Target: protein GrpE from Bacteroidales (the sequence may be one domain of it): MKQEKDDKNTAQEQVINQETPQNEQNTQECVSDNQDIDQEIAHQEQISQLTEKCAELTDKNLRLMAEFDNYRRRTLKEKSDIIKNAGENIFKDMLPLVDDFERALTSIQPTPENASLREGVEIIYNKFINFLGQNGVKAIDTENKVFDVEFHEAITTIPAPEESMKGKIIDCTTKGYTLNEKVIRFAKVVVGE

Starting design, a 63-residue binder: GDEYKEKIIKLLLDMIEDLIKFIEKYKKKAKEGGSTKSKQLAIDILSKLVSSVRKLVKKIRNS

Modelled complex:
Amino acid sequence: MKQEKDDKNTAQEQVINQETPQNEQNTQECVSDNQDIDQEIAHQEQISQLTEKCAELTDKNLRLMAEFDNYRRRTLKEKSDIIKNAGENIFKDMLPLVDDFERALTSIQPTPENASLREGVEIIYNKFINFLGQNGVKAIDTENKVFDVEFHEAITTIPAPEESMKGKIIDCTTKGYTLNEKVIRFAKVVVGE
Amino acid sequence: GDEYKEKIIKLLLDMIEDLIKFIEKYKKKAKEGGSTKSKQLAIDILSKLVSSVRKLVKKIRNS
Repeated sequence: MKQEKDDKNTAQEQVINQETPQNEQNTQECVSDNQDIDQEIAHQEQISQLTEKCAELTDKNLRLMAEFDNYRRRTLKEKSDIIKNAGENIFKDMLPLVDDFERALTSIQPTPENASLREGVEIIYNKFINFLGQNGVKAIDTENKVFDVEFHEAITTIPAPEESMKGKIIDCTTKGYTLNEKVIRFAKVVVGE
Repeated sequence: GDEYKEKIIKLLLDMIEDLIKFIEKYKKKAKEGGSTKSKQLAIDILSKLVSSVRKLVKKIRNS
């Protein structure tokens, strides 16, 4: 006899071996035997209901654990993005200072009189660039590069001096920068046409 | 956060100190060799650079 009631049918159909009592109990046991059978049926139904409820709770528990993991992962990402954005604004504000250092270095005439001063400013500039680099701030490369809207902003186009320079960056007027691979300032460039 | 902000402010204040030292050293050397337009222009450029760094410090402190 197969156990065909694995899912929700188990209780009502017999499993099947009803063992009749083989005892010598006579008149009293007829009443007692009927009560024992009814109690067994009630226990079988309770076991079936509890088993189904355990399965439901187990499934609910697994779903809640998955939902909690999804929520936790999303929350950690949101916190990381908030920290990133706060530092991003500070680094954006530092970029005009980089421009000012570079302008100072090009504006100080390269005379013997100015050599030691220019060298001192260059040392400080290099420390500043190194600090930015250690924090993930990198200049966007424009030398021998094809114009790319993800990194560059074309301020104008000019006739390419060579056929090979069409669609390429001819000059960079303002350096662009990335912070951890995210563009925080586009490079402003002149593109060949 | 606030710890990162203070680290950047310290860097910028150290840059100001270093720039001022270079300006003072250069002014002393320029005084010995006589003043030229080129020397004065270089001093003016560096003084503007110090001002730019100070402005950035104020901006970061107020953000």

Every verdict below, like every structure, is computed: the labels for better or worse binding come from scoring interfaces in predicted models, not from measurement.

## Design 1

The starting design is the first running best. Its I60, on helix 2, packs against the target's I90. What does I60V do?

Prediction: the modelled interface is essentially unchanged, and the running best stays as it is. V60 only just reaches the target's I90, probably because valine is one carbon shorter. Elsewhere the binder's Y4 gains contact with the target's G87, and L46 with I108.

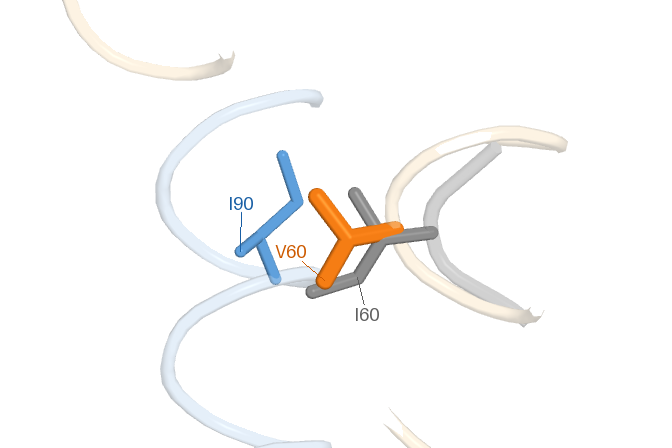
Close-up of I60V, with the old side chain in gray, the new one in orange and the target's I90 in blue. Throughout, dashed lines are the polar contacts of just the one model drawn; the text counts only contacts that most of the models share.

## Design 2

M15 sits on helix 1 and touches F101, I124 and F128 of the target. How does M15F, an aromatic in place of a flexible chain, compare?

Prediction: it draws level with the running best, which is kept. F15 still meets the target's I124 and F128 but no longer F101, while the binder's L11 loses F128 and L46 gains I108. One greasy side chain replaces another, which may be why little changes.

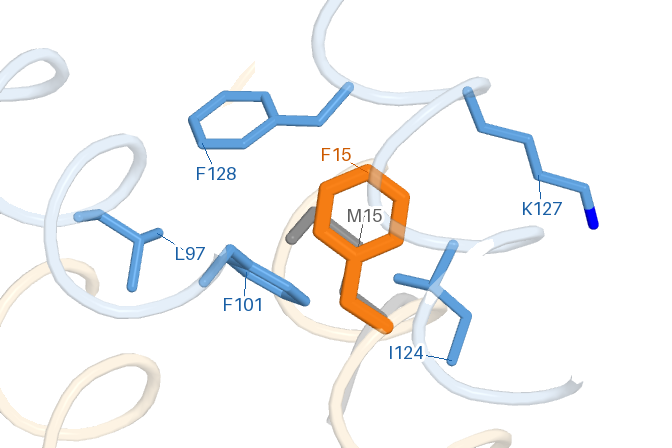
Close-up of M15F with the target's L97, F101, I124, K127 and F128.

## Design 3

On helix 2, L46 packs against L117 and V121 of the target. What follows from L46D?

Prediction: the modelled interface deteriorates, and the mutation is dropped. The model no longer places this part of the interface reliably, so no new contacts can be read from it. A likely reason is that aspartate brings a negative charge to a spot lined by the target's nonpolar side chains.

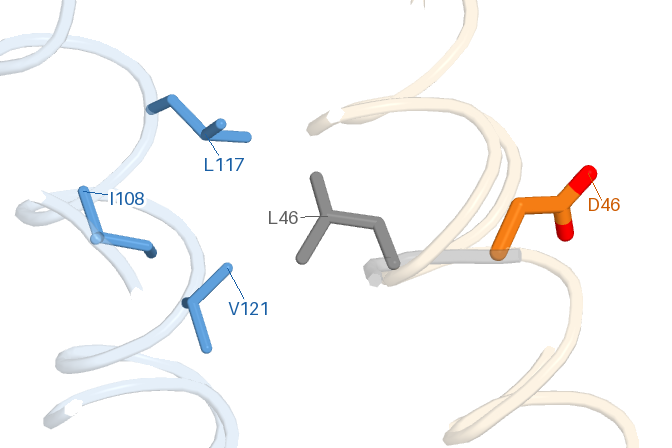
Close-up of L46D with the target's I108, L117 and V121.

## Design 4

Four mutations arrive together: L11F, M15R, F22L and T36D. In the running best, L11 touches the target's F128 and F131; M15 touches F101, I124 and F128; F22 touches G120 and I124; and T36, in the loop, only grazes E113. Where does the set lead?

Prediction: the modelled interface improves greatly, and all four mutations are carried forward. F11 now reaches the target's K127 as well as F128 and F131. L22 packs on L117, G120 and V121. R15 lies along K127 and F128 despite sharing K127's positive charge, and D36 has no steady contact. The binder's unmutated D18 gains a salt bridge with K127. The larger ring of F11 may help fill the space near the two target phenylalanines, but the credit cannot be divided among the four.

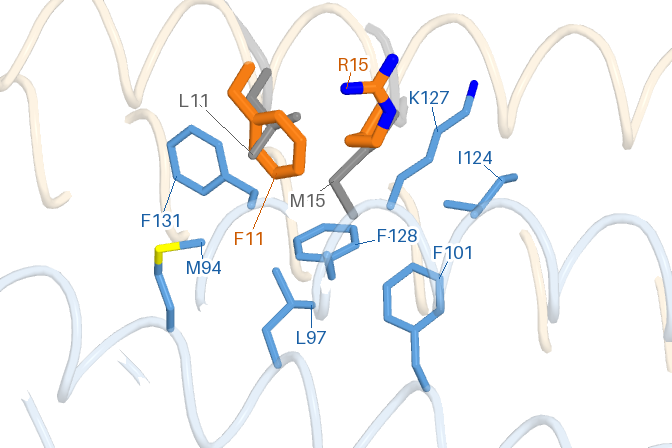
Close-up of M15R and L11F with the target's M94, L97, F101, I124, K127, F128 and F131.

## Design 5

In the new running best, I8 on helix 1 packs against I90, F91 and F131 of the target. Does I8L, which keeps the same number of carbons, make a difference?

Prediction: I8L is predicted to destabilize the complex strongly, so I8 stays. L8 still touches the target's I90 and F131 and picks up M94, but loses F91. Leucine branches at a different point from isoleucine, so shape may matter here, though the contacts alone do not account for so large a drop.

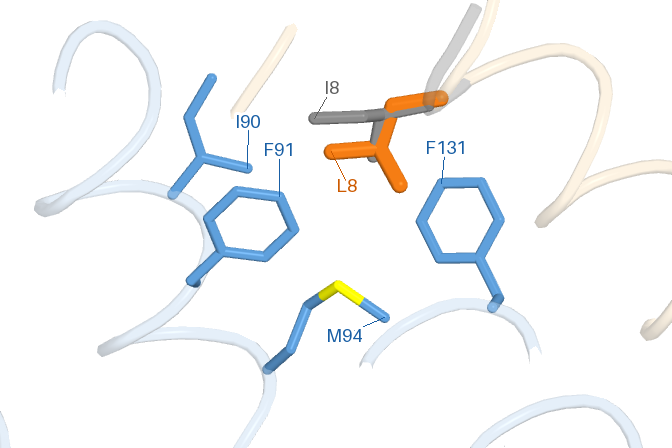
Close-up of I8L with the target's I90, F91, M94 and F131.

## Design 6

Next come Y4W, R15M, L49K and L56R. Y4 touches the target's G87; R15 touches K127 and F128; L49 touches D100, F101 and A104; L56 touches D93 and M94. Is the combination an advance?

Prediction: the modelled interface deteriorates, and the running best stands. W4 moves to the target's F91 and N135, M15 to F101 and F128, and K49 keeps only D100. R56 forms a salt bridge with D93, but the binder's K59 loses its contact with that same residue. New contacts evidently do not guarantee a better prediction, and the group does not show which mutation costs most.

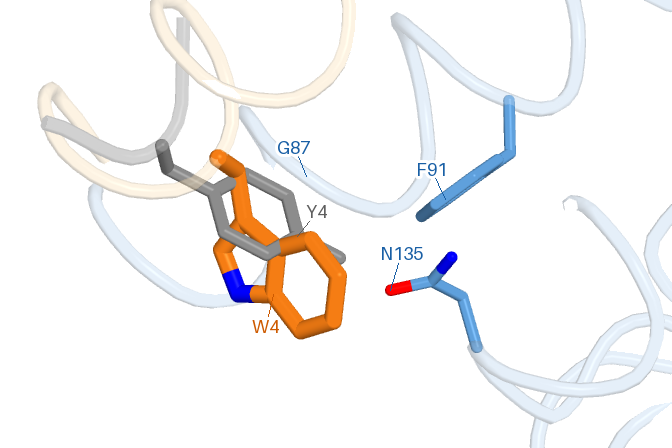
Close-up of Y4W with the target's G87, F91 and N135.

## Design 7

S38, at the helix 2 side of the binder, hydrogen-bonds to the target's N114. What does S38D do?

Prediction: the modelled interface deteriorates badly, and S38 is retained. The model offers no dependable placement for D38. The target's E113 is next to N114 in sequence, so the added negative charge may be repelled.

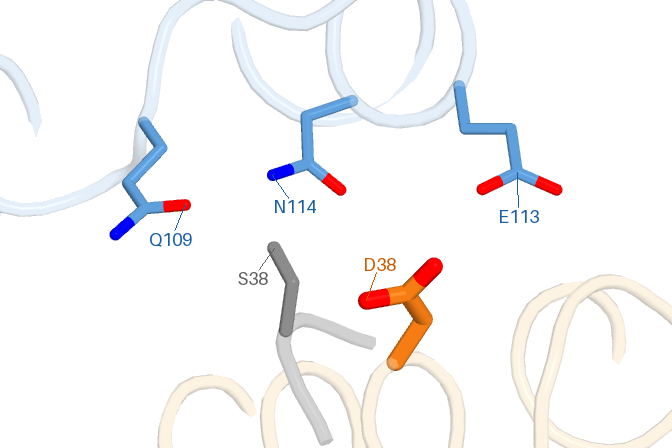
Close-up of S38D, the variant laid onto the earlier design's pose, with the target's Q109, E113 and N114.

## Design 8

Y4W returns, now with K29A, L46F and L49Y. Y4 touches the target's G87, K29 only brushes S116, L46 packs on L117 and V121, and L49 packs on D100, F101 and A104. Do the extra aromatics help?

Prediction: together they are predicted to destabilize the complex strongly, and none is kept. No mutated residue has a trustworthy position. Three of the four new side chains are bulky rings, which may be hard to fit at once, but the group hides which one matters.

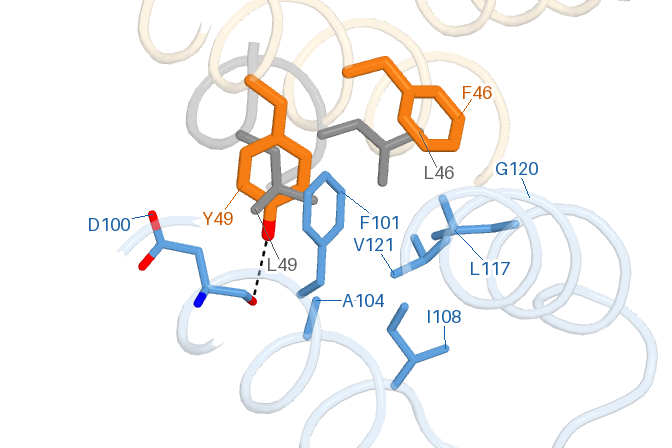
Close-up of L49Y and L46F with the target's D100, F101, A104, I108, L117, G120 and V121.

## Design 9

L19, on helix 1, packs against F101 and I124 of the target. Can L19W take its place?

Prediction: the modelled interface deteriorates sharply, and L19 remains. W19 is not placed with any certainty. Tryptophan is much larger than leucine, so crowding is a reasonable suspicion.

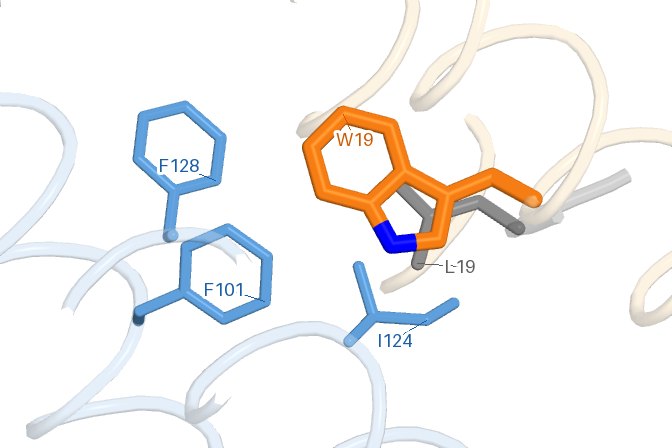
Close-up of L19W with the target's F101, I124 and F128.

## Design 10

Here K7P, D18E, L22M and S52P are combined. K7 has slight contact with the target's F131 and N135; D18 packs on I124 and pairs with K127; L22 packs on L117, G120 and V121; S52 skims L97 and D100. What becomes of the pose?

Prediction: it shifts, the complex is predicted to be far less stable, and the running best is unchanged. P7 and E18 have no steady target contact, M22 moves to I124 and K127, and P52 still only skims L97 and D100. The binder's I8 loses the target's I90 and F131. Proline tends to disrupt helices, and two are introduced here, a plausible though unisolated cause.

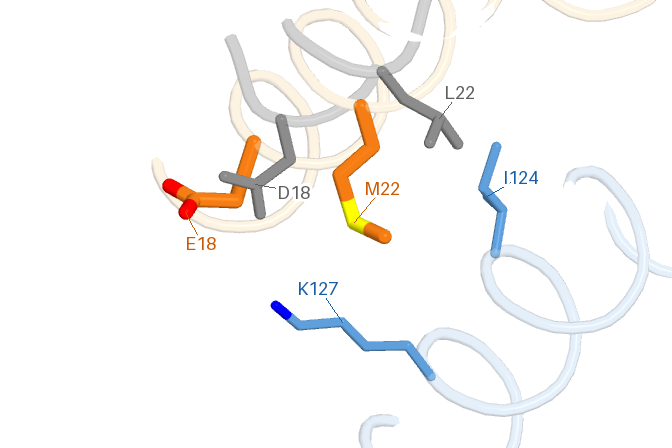
Close-up of L22M and D18E, the old binder laid onto the new pose, with the target's I124 and K127.

## Design 11

Consider I8M, D18Q, L56V and I60Y. I8 touches the target's I90, F91 and F131; D18 touches I124 and pairs with K127; L56 touches D93 and M94; I60 touches I90. Does the trade pay?

Prediction: no; the modelled interface deteriorates, and the pose shifts again. The running best holds. Y60 gains hydrogen bonds to the target's D93 and to the backbone of N89, but M8 touches only A86 and Q18 makes no steady contact. Glutamine has no charge to pair with K127, which may contribute, although the four effects cannot be separated.

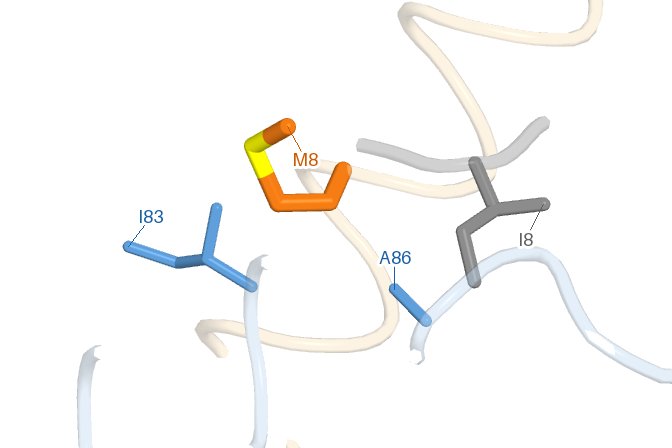
Close-up of I8M, the old binder laid onto the new pose, with the target's I83 and A86.

## Design 12

L49K, seen earlier within a group, is now made alone. L49 packs on D100, F101 and A104 of the target. What does lysine do by itself?

Prediction: L49K is predicted to stabilize the complex by a large margin, and becomes part of the running best. K49 keeps contact with D100 only, and the binder's K7 gains packing on F131 and a hydrogen bond to N135. Lysine's positive charge probably suits the negative D100, though no salt bridge is modelled.

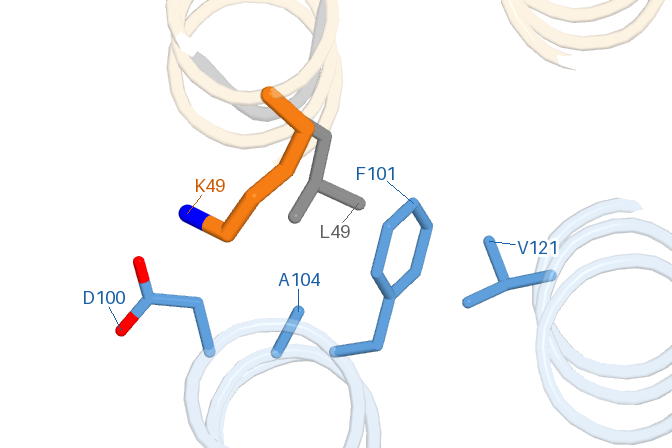
Close-up of L49K with the target's D100, F101, A104 and V121.

## Design 13

The same position is tested again with K49Y. K49 touches the target's D100. Is an aromatic that can also hydrogen-bond as good?

Prediction: the modelled interface deteriorates greatly, so K49 stays. Y49 does pack on the target's D100 and A104 and hydrogen-bonds to the backbone of D100. Yet the positive charge is gone, a likely part of the loss, and the binder's K7 no longer touches F131.

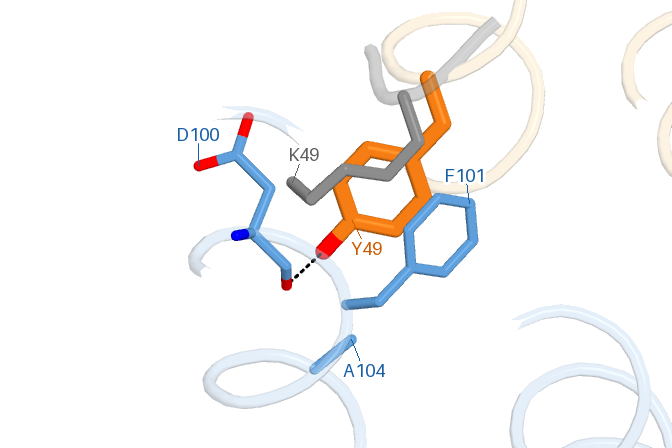
Close-up of K49Y with the target's D100, F101 and A104.

## Design 14

Y4A, F11Y, A42V and V53R come as a set. Y4 now packs on the target's A86, G87 and I90; F11 on M94, K127, F128 and F131; A42 grazes L117; V53 packs on L97. How does the set fare?

Prediction: it is predicted to destabilize the complex strongly, and the running best is untouched. None of the four new residues is dependably placed. Placing a charged arginine where valine met the target's L97 is one plausible problem among several.

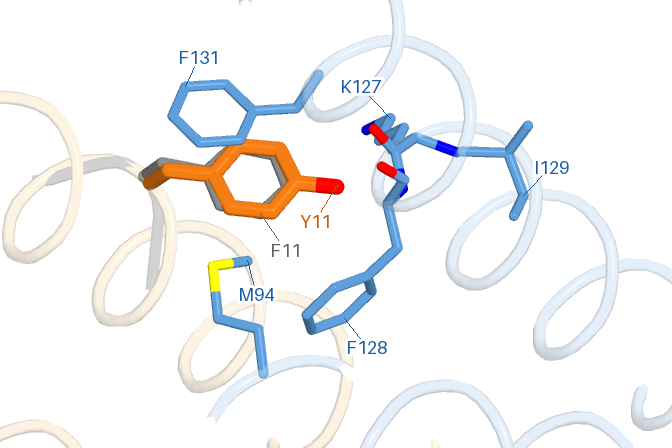
Close-up of F11Y, the variant laid onto the earlier design's pose, with the target's M94, K127, F128, I129 and F131.

## Design 15

I8 still packs against I90, F91 and F131 of the target. What does I8R do?

Prediction: the modelled interface deteriorates severely, and I8 is kept. R8 has no reliable position. A charged side chain is probably a poor match for three nonpolar target residues.

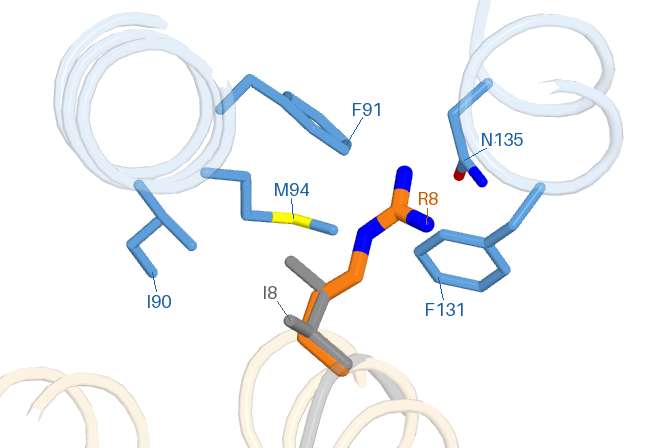
Close-up of I8R, the variant laid onto the earlier design's pose, with the target's I90, F91, M94, F131 and N135.

## Design 16

The next group is G1L, F11L, A42N and L56K. G1 has no steady contact; F11 packs on the target's M94, K127, F128 and F131; A42 grazes L117; L56 packs on D93, M94 and L97. Better or worse?

Prediction: much worse, and nothing is carried forward. The model is unsure of all four placements. F11L gives up an aromatic ring and L56K a nonpolar side chain; either could hurt, but neither is tested alone.

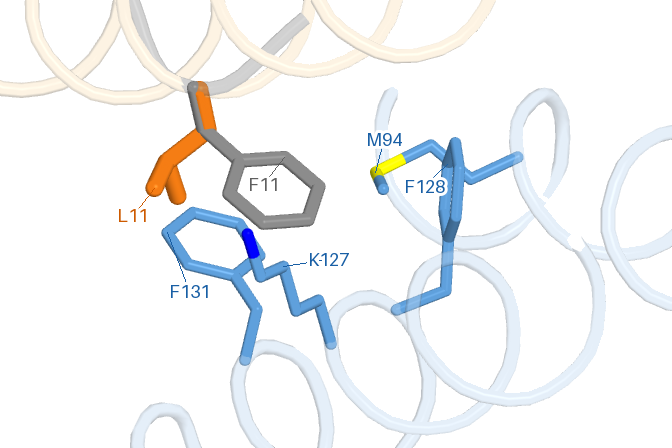
Close-up of F11L, the variant laid onto the earlier design's pose, with the target's M94, K127, F128 and F131.

## Design 17

Four helix 1 mutations follow: Y4T, I8L, L12I and L22I. Y4 touches the target's A86, G87 and I90; I8 touches I90, F91 and F131; L12 touches F128; L22 touches L117, G120 and V121. Three of these swaps merely exchange leucine and isoleucine. Are they harmless?

Prediction: the modelled interface deteriorates greatly, and the running best remains. No new contact can be trusted. I8L also did badly alone, so it may well contribute here; the other three shares are unknown.

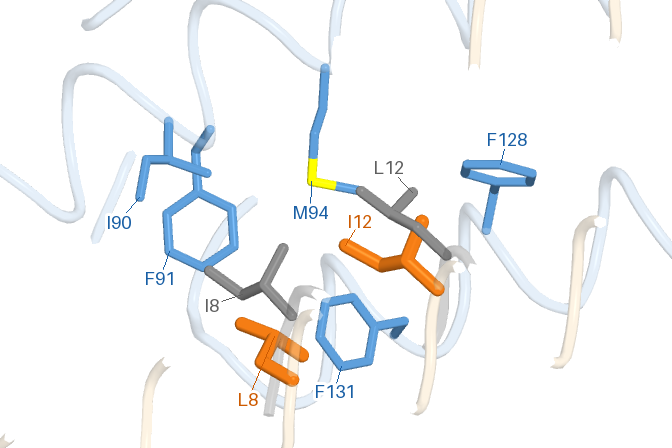
Close-up of I8L and L12I, the variant laid onto the earlier design's pose, with the target's I90, F91, M94, F128 and F131.

## Design 18

V53, on helix 2, packs against the target's L97. What does V53T change?

Prediction: almost nothing; the modelled interface holds level, and V53 is retained. T53 still packs on L97, as its similar size might allow, although the binder's Y4 loses A86 and I90.

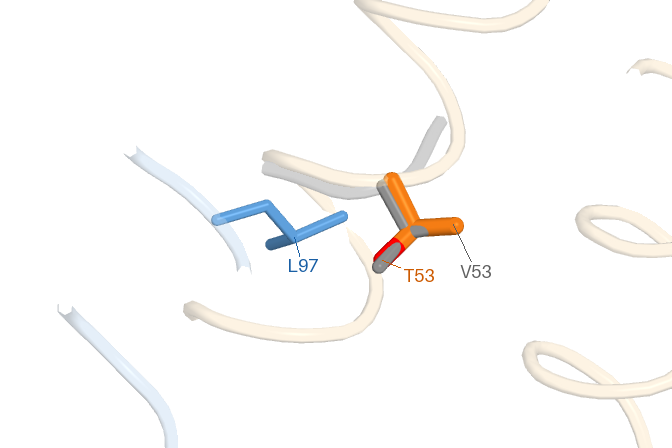
Close-up of V53T with the target's L97.

## What this target wants

The overall best is the running best set by L49K. It carries L11F, M15R, F22L, T36D and L49K, and is predicted to bind far better than the starting design: GDEYKEKIIKFLLDRIEDLIKLIEKYKKKAKEGGSDKSKQLAIDILSKKVSSVRKLVKKIRNS

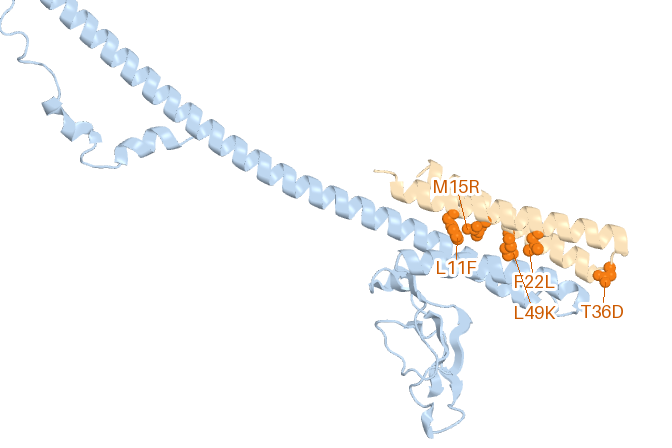
The whole final complex, target in pale blue and binder in pale orange, with the side chains that differ from the start as orange spheres.

The predictions favor a nonpolar core running along both binder helices. On helix 1, I8 meets the target's I90, F91 and F131, and isoleucine itself seems to be wanted: leucine and arginine each fail alone. F11 sits against M94, K127, F128 and F131; phenylalanine arrived in a successful group, and groups that replaced it did poorly, so the case for it is suggestive. L19 should not become tryptophan. On helix 2, L46 faces L117 and should not become aspartate.

Charge appears to pay at the edges. Lysine at 49, beside the target's D100, has the clearest support, since it beats both leucine and tyrosine in single swaps. D18 pairs with K127 and K59 with D93; keeping D18 looks prudent, though its replacements were tried only in groups. Aspartate at 38, near E113, is best avoided.

Some positions are tolerant: V53 accepts threonine and, in the starting design, I60 accepts valine and M15 phenylalanine. Above all, the predictions favor testing mutations singly, because a helpful one can be hidden in a failing group, as L49K was.